# Designing a minibinder for a YbaB/EbfC family protein

The target is a YbaB/EbfC family DNA-binding protein from Mycobacteriales.

Target sequence: MAVIHPDVKNTLLYADTVHDHLLSTIEKMRALAAEGISEDKDIAVKVDMNGQLADLWLKPGILDSKTAAEIAKEITRLVTTAGQQNADQVAELFRAAHELPDFDAVVAAHGSGDTTEPAPKAQADKLRV

Starting binder: LERLMELIREFRRGARRFLREAGELSRAWERAGRRGRLEILERMLSAYEEFADFVSRKARELLEEAEREAA

Predicted structure:
């Protein structure tokens, strides 16, 4: 490979694009949470990306109107439904993430040497995608 | 000059390896049941984090080598 600056610049541009995309995807996956609220609006749950209960709210006085068994059954249903919502969102993120651009396609797409200098801001820790 | 090209080739190999692994994990996700998907999610996150670190290291090495050759 005889053309050094264009290849260096294109590689750094690829690095920035891919790094920003990876970090954005990781952040979105880790921030996934689903919420559920009961029909009577007296029970709310928050479920994390793994389907685990992260927060639970019960309306004060709920035991005056519902048995403990009824409350437990409702919590179970809300957690299950929220967990399904999270799984669906993860599937969408995986589809987008596994379509990262190919290195050869990105380098070839820039063509030959229309710039002779390395990209001055092509850093591995840049957050641009 | 040859050092810069060697770093680019190392980057290319790492990127190809990651795309292969990500493709394998994505196909496994499509076939997995609900329980298997948690393990695949964890592996995918790990692979993404490791590749992000690799990209950071190689880009830094490339920048440092480019600066050294410009001096």
């Amino acid at each position: 490979m005889a053309v050094i600056h264009p290849d260096v610049k294109n590689t750094l541009l690829y690095a920035d694009t891919v790094h920003d995309h990876l970090l954005s995807t990781i952040e979105k996956m880790r921030a996934l949470a689903a919420e559920g609220i009961s029909e009577d609006k007296d029970i709310a749950v928050k479920v994390d990306m793994n389907g685990q209960l992260a927060d639970l709210w019960l309306k004060p006085g709920i035991l005056d109107s519902k048995t403990a068994a009824e409350i437990a059954k409702e919590i179970t249903r809300l957690v299950t439904t929220a967990g399904q919502q999270n799984a669906d969102q993860v599937a969408e993120l995986f589809r987008a993430a596994h379509e990262l651009p190919d290195f050869d396609a990105v380098v070839a797409a820039h063509g030959s040497g229309d710039t002779t200098e390395p990209a001055p801001k092509a850093q591995a820790d840049k957050l641009r995608v | 000059l040859e050092r810069l090209m060697e770093l680019i080739r190392e980057f290319r190999r790492g990127a190809r390896r990651f795309l292969r692994e990500a493709g394998e994990l994505s196909r496994a996700w499509e076939r997995a049941g609900r329980r298997g998907r948690l393990e695949i999610l964890e592996r995918m996150l790990s692979a993404y984090e490791e590749f992000a670190d690799f990209v950071s290291r190689k880009a830094r090495e490339l920048l440092e080598e480019a600066e050294r050759e410009a001096a």

All structures and binding effects described here are computed predictions, not laboratory measurements.

## 1. L38N and L62K

In the binder's second helix, Leu38 rests against target Asn50, and Leu62 against target Val8, Thr11 and Leu12. Before L38N and L62K go on the order sheet, do they hurt binding?

Result: Yes, predicted binding suffers, and the starting design stays. Asn38 still meets Asn50, but Lys62 leaves its patch, the binder shifts, and its Leu4 and Ile8 lose target Val8. A charge probably suits this largely nonpolar patch poorly, though neither edit is tested alone.

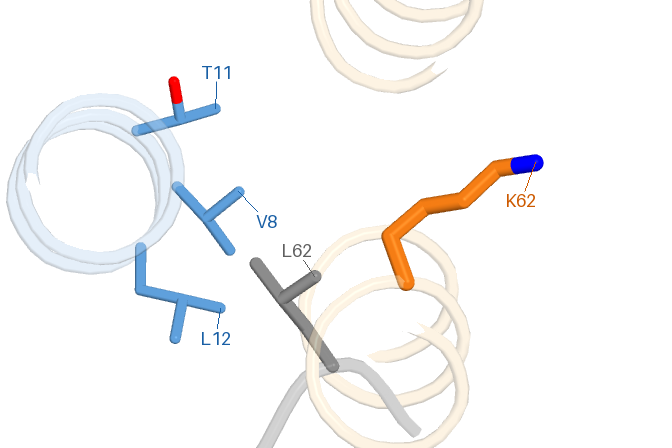
L62K, with the old side chain in gray, the new one in orange, and target Val8, Thr11 and Leu12 in blue. Throughout, dashed lines are the polar contacts of just the one model drawn; the description keeps to bonds found in a majority of the models.

## 2. R12F

Arg12, in the binder's first helix, lies against target Phe103 and forms a salt bridge with target Asp104. Claim: the R12F variant binds better than the starting design. Agree or disagree?

Result: Agree, it is predicted to bind better, and R12F is carried forward. Phe12 contacts target Tyr14 and Phe103, plus Pro120, Gln123, Ala124 and Leu127 near the target's C-terminus. Packing a ring among aromatic and other nonpolar groups seems to outweigh the loss of the salt bridges from binder Arg12 and Arg16 to Asp104.

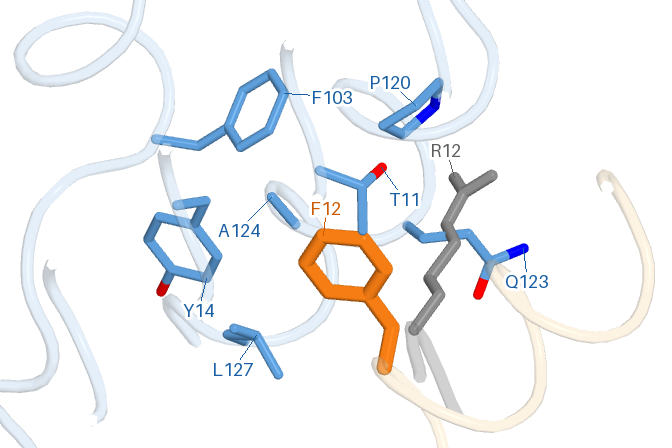
R12F among target residues including Tyr14, Phe103, Pro120 and Leu127.

## 3. M5F

Met5, in the binder's first helix, just grazes target His5 and Asp7. Might the M5F variant be expected to bind more poorly than the best design so far?

Result: No, predicted binding is similar, and the edit is not kept. The ring sits more fully against His5 and Asp7, but binder Leu1 loses His5, so the gain and loss may cancel.

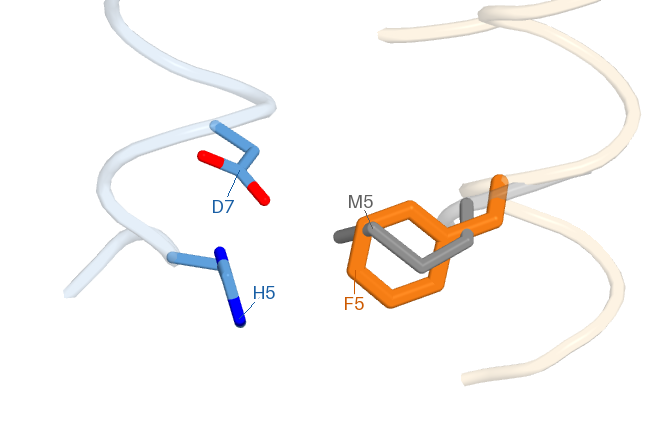
M5F beside target His5 and Asp7.

## 4. G23R

Gly23, in the binder's first helix, has faint contact with target His98. What consequence does G23R have for binding?

Result: Essentially none is predicted, so glycine stays. Arg23 lies along His98 and donates a hydrogen bond to the backbone of target Leu127. The cost of ordering a long, flexible side chain may offset these contacts.

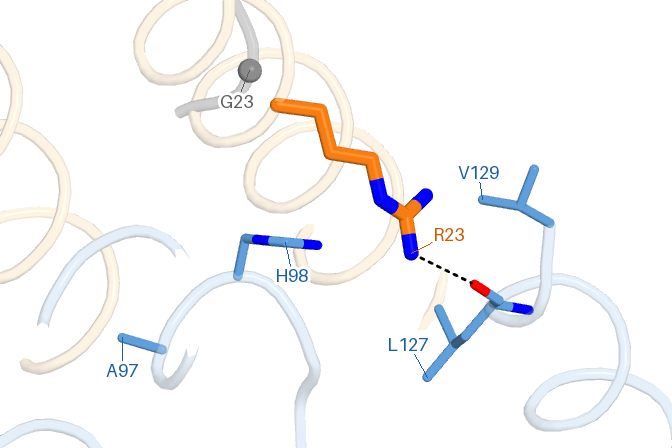
G23R with target Ala97, His98, Leu127 and Val129.

## 5. G23S and R34Q

Binder Gly23 skims target His98, while Arg34, in the binder's second helix, has no lasting partner on the target. What do G23S and R34Q do to the strength of the complex?

Result: Nothing notable in the model, and neither is kept. Ser23 only brushes His98, and Gln34 does the same with target Gln84, so these polar side chains appear to add little interface.

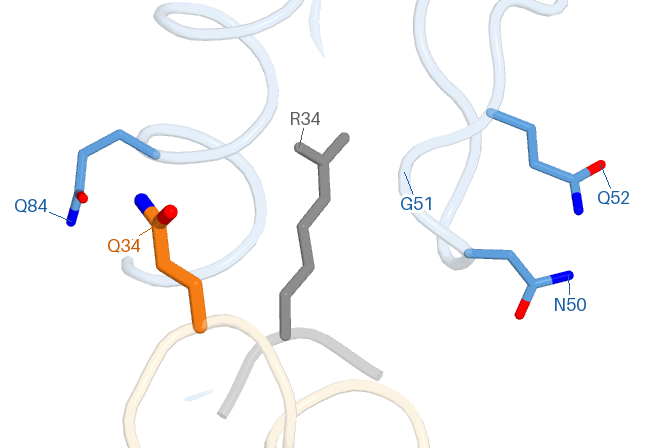
R34Q with target Asn50, Gly51, Gln52 and Gln84.

## 6. L38A and Y48I

Binder Leu38 contacts target Asn50. Tyr48, midway along the binder's second helix, lies against target Leu22, Thr25, Ile26 and Met29. Would ordering L38A with Y48I mean giving up some binding?

Result: No, the pair actually helps predicted binding, and both edits join R12F. Ala38 hardly reaches Asn50. Ile48 keeps Leu22 and Ile26 and now meets target Phe94 and Ala97. Binder Ala22 and Leu25 also settle against Phe94, as binder Trp29 and Ile40 lose it. A compact, nonpolar isoleucine may let the helices nest better, but its share cannot be separated from that of L38A.

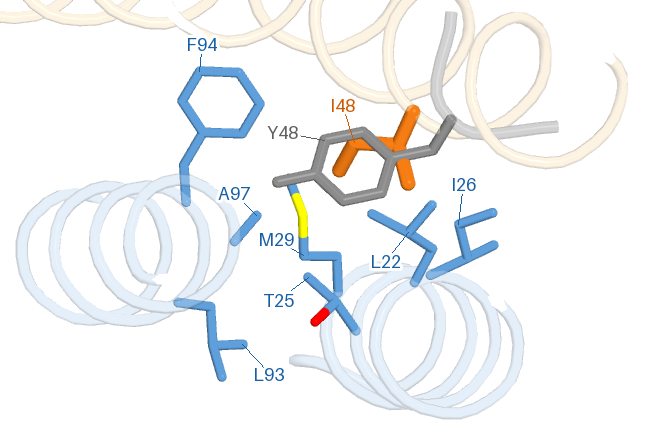
Y48I among target residues including Leu22, Ile26, Met29, Phe94 and Ala97.

## 7. S56E

Ser56, in the binder's second helix, makes glancing contact with target His19. Claim: the S56E variant is a better binder than the best design so far. Agree or disagree?

Result: Disagree; predicted binding is about equal, and serine stays. Glutamate can pair with histidine, but here it engages His19 no more closely than serine does.

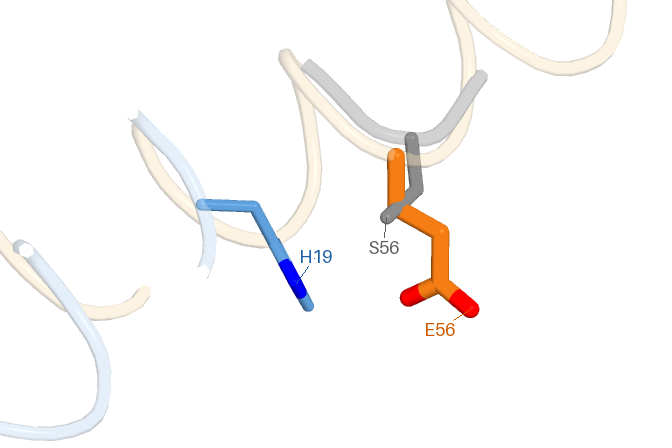
S56E beside target His19.

## 8. R35S

Arg35, early in the binder's second helix, has no consistent contact with the target. Might the R35S variant be expected to bind more poorly?

Result: No, similar binding is expected, and the edit is set aside. Ser35 also stays clear of the target, which probably explains why removing the charge matters so little.

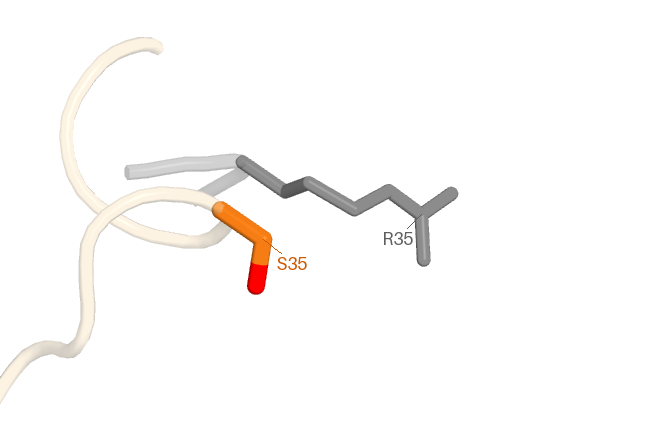
R35S, with no target residue near enough to be drawn.

## 9. R37K

Arg37, in the binder's second helix, leans on target Ala87. What consequence does R37K have for binding?

Result: Modelled binding is essentially unchanged, and arginine stays. Lysine keeps the charge but scarcely reaches Ala87. Binder Trp29 loses its hydrogen bond to the Ala87 backbone and binder Met44 loses target Met29, which suggests that neither contact is essential.

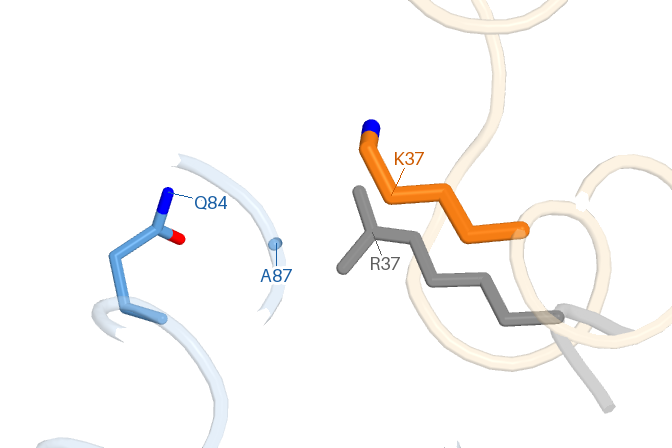
R37K with target Gln84 and Ala87.

## 10. L19T and R37V

Leu19, in the binder's first helix, sits against target His98 and Leu100, and binder Arg37 against target Ala87. What do L19T and R37V do to the strength of the complex?

Result: They are predicted to weaken it, and both are dropped. Thr19 keeps only a trace of leucine's contacts, while Val37 leaves Ala87 and grazes target Asn50. Since loosening the Ala87 contact is tolerated in R37K, the shorter, more polar threonine is the likelier cause, though valine may contribute.

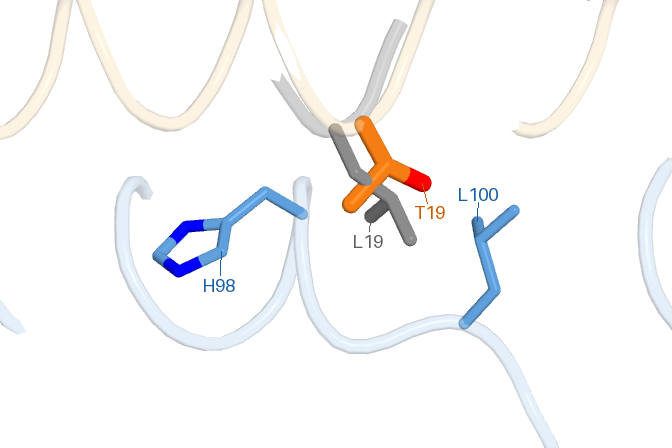
L19T beside target His98 and Leu100.

## 11. I8V and L45V

Ile8, in the binder's first helix, contacts target Asp7, Val8 and Thr11. Leu45, in its second, contacts target Met29 and Met49. Before I8V and L45V are ordered, do they hurt binding?

Result: Yes, computed binding suffers, and neither is kept. The binder's new Val8 meets target Thr11 and Pro120 but loses target Asp7 and Val8. Val45 keeps Met49 and loses Met29. Each valine is a carbon smaller than the residue it replaces, so one or both probably leave the interface underfilled.

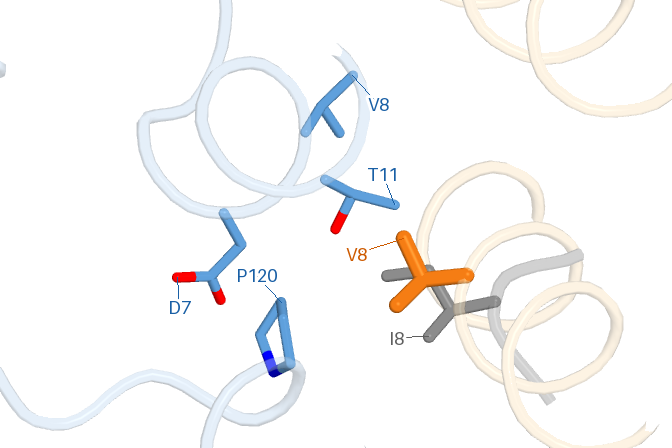
I8V with target Asp7, Val8, Thr11 and Pro120.

## 12. F18I

Phe18, in the binder's first helix, rests on target Leu22. Claim: the F18I variant binds better than the best design so far. Agree or disagree?

Result: Disagree; the two are predicted to be about equal, and phenylalanine stays. Ile18 falls out of regular contact with the target, while binder Phe12 gains target Thr11 and binder Phe51 trades target Val18 for His98. Other binder residues still cover Leu22, which may make the ring dispensable.

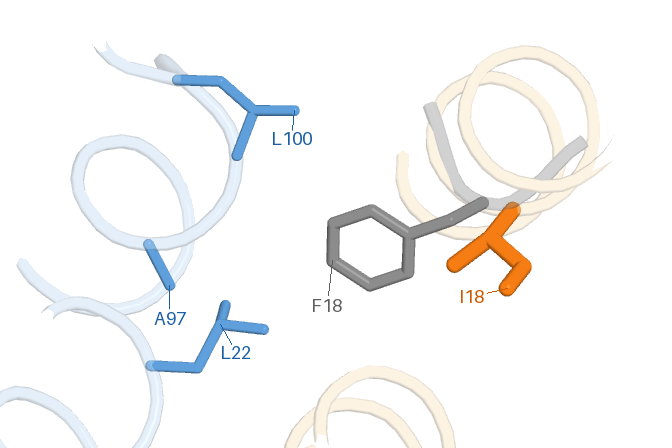
F18I with target Leu22, Ala97 and Leu100.

## 13. F18V

F18V puts a still smaller side chain where binder Phe18 meets target Leu22. Might this variant be expected to bind more poorly?

Result: No, predicted binding is again similar, and the edit is not kept. Val18 just brushes target His98, and binder Phe12 again picks up target Thr11. Bulk at position 18 appears to count for little.

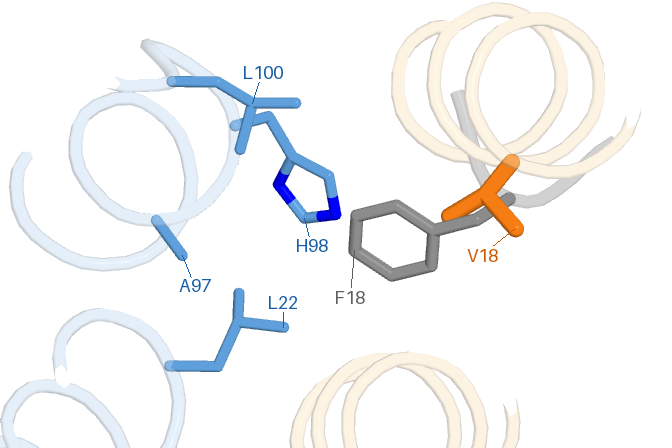
F18V with target Leu22, Ala97, His98 and Leu100.

## 14. F12R and I48Y

In the best design so far, binder Phe12 contacts target Tyr14 and Phe103, and binder Ile48 contacts target Leu22, Ile26, Phe94 and Ala97. F12R and I48Y restore the starting residues while retaining Ala38. What consequence does this have for binding?

Result: Predicted binding becomes weaker, so Phe12 and Ile48 stay. The salt bridges to target Asp104 return, but binder Leu19 loses target His98 and Leu100, and binder positions 22 and 48 lose Phe94. This suggests that nonpolar packing is worth more here than those charge pairs, although the two reversals are not separated.

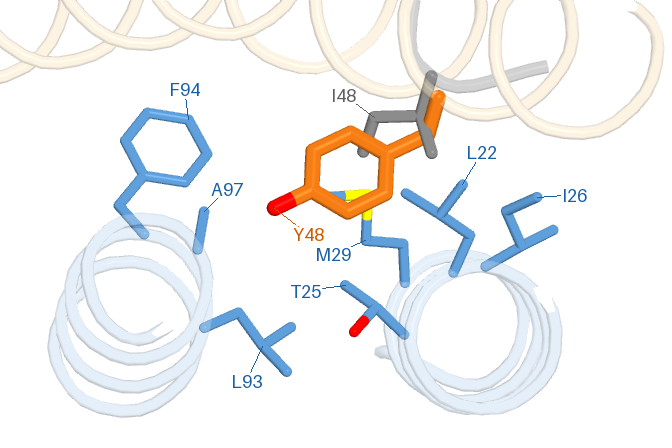
I48Y among target residues including Leu22, Thr25, Ile26, Met29 and Ala97.

## 15. L41F and L62V

In the binder's second helix, Leu41 touches target Met49, Asn50 and Val90, and Leu62 touches target Val8, Thr11 and Leu12. What do L41F and L62V do to the strength of the complex?

Result: Nothing notable is predicted, and both leucines stay. Phe41 trades Asn50 for target Met29, and the backbone at binder positions 37 and 38 gains hydrogen bonds to Asn50. Val62 keeps only Leu12. Gains at one site may balance losses at the other, or both nonpolar edits may simply be tolerated.

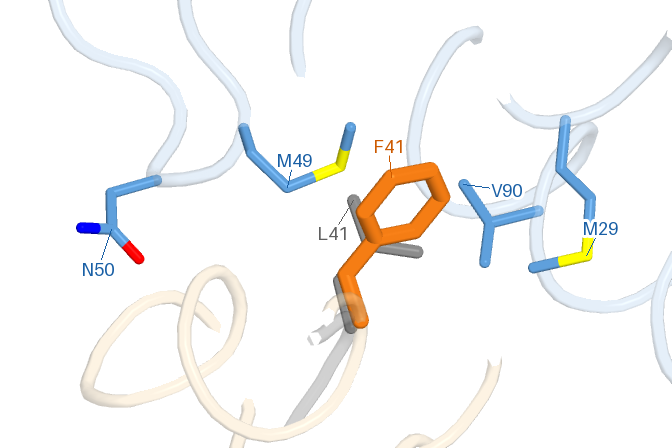
L41F with target Met29, Met49, Asn50 and Val90.

## 16. F18E and L25V

In the binder's first helix, Phe18 meets target Leu22 and Leu25 meets target Phe94. Before F18E and L25V go on the order sheet, do they hurt binding?

Result: No, they are essentially neutral in the model, and neither is kept. Val25 still reaches Phe94, while Glu18 finds no regular partner on the target. Its charge is probably tolerated because it is not pressed into the interface.

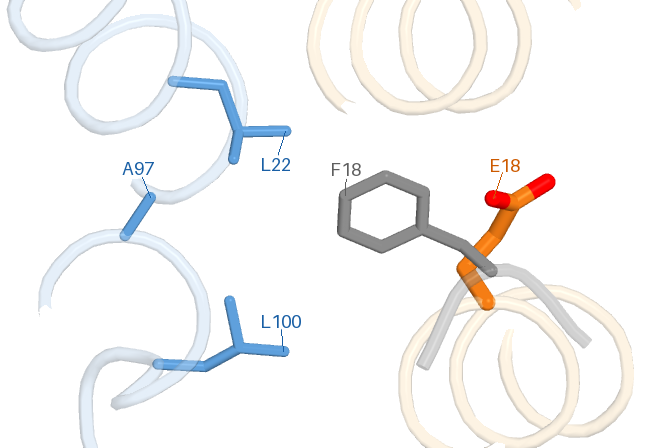
F18E with target Leu22, Ala97 and Leu100.

## What does this target want from a binder?

The best design overall is variant 6, carrying R12F, L38A and Y48I. It is predicted to bind far better than the starting design, and its interface is modelled with confidence.

Final binder: LERLMELIREFFRGARRFLREAGELSRAWERAGRRGRAEILERMLSAIEEFADFVSRKARELLEEAEREAA

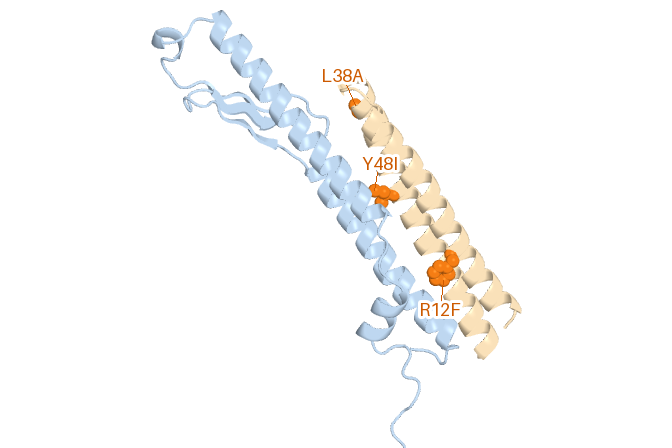
The final complex, with the target in pale blue, the binder in pale orange, and the side chains changed by R12F, L38A and Y48I as orange spheres.

The predictions favor a long, mostly nonpolar face across both binder helices. The clearest preference is for phenylalanine over arginine at binder position 12, beside target Tyr14 and Phe103. They also favor isoleucine at 48, between target Leu22, Ile26, Phe94 and Ala97, a gain seen together with alanine at 38.

Paired edits suggest keeping full-sized aliphatic side chains at binder position 8 (against target Val8 and Thr11), 19 (target His98 and Leu100) and 45 (target Met29 and Met49), and a nonpolar one at 62 (target Leu12). Binder Phe11, Trp29, Phe51 and Val55 also line the modelled interface but are untested, while the edits tried at 5, 18, 23, 34, 35 and 56 make little predicted difference.

On this evidence, the changes to avoid are a charge at 62, shorter side chains at 8, 19 and 45, and giving up the aromatic packing at 12 for a salt bridge.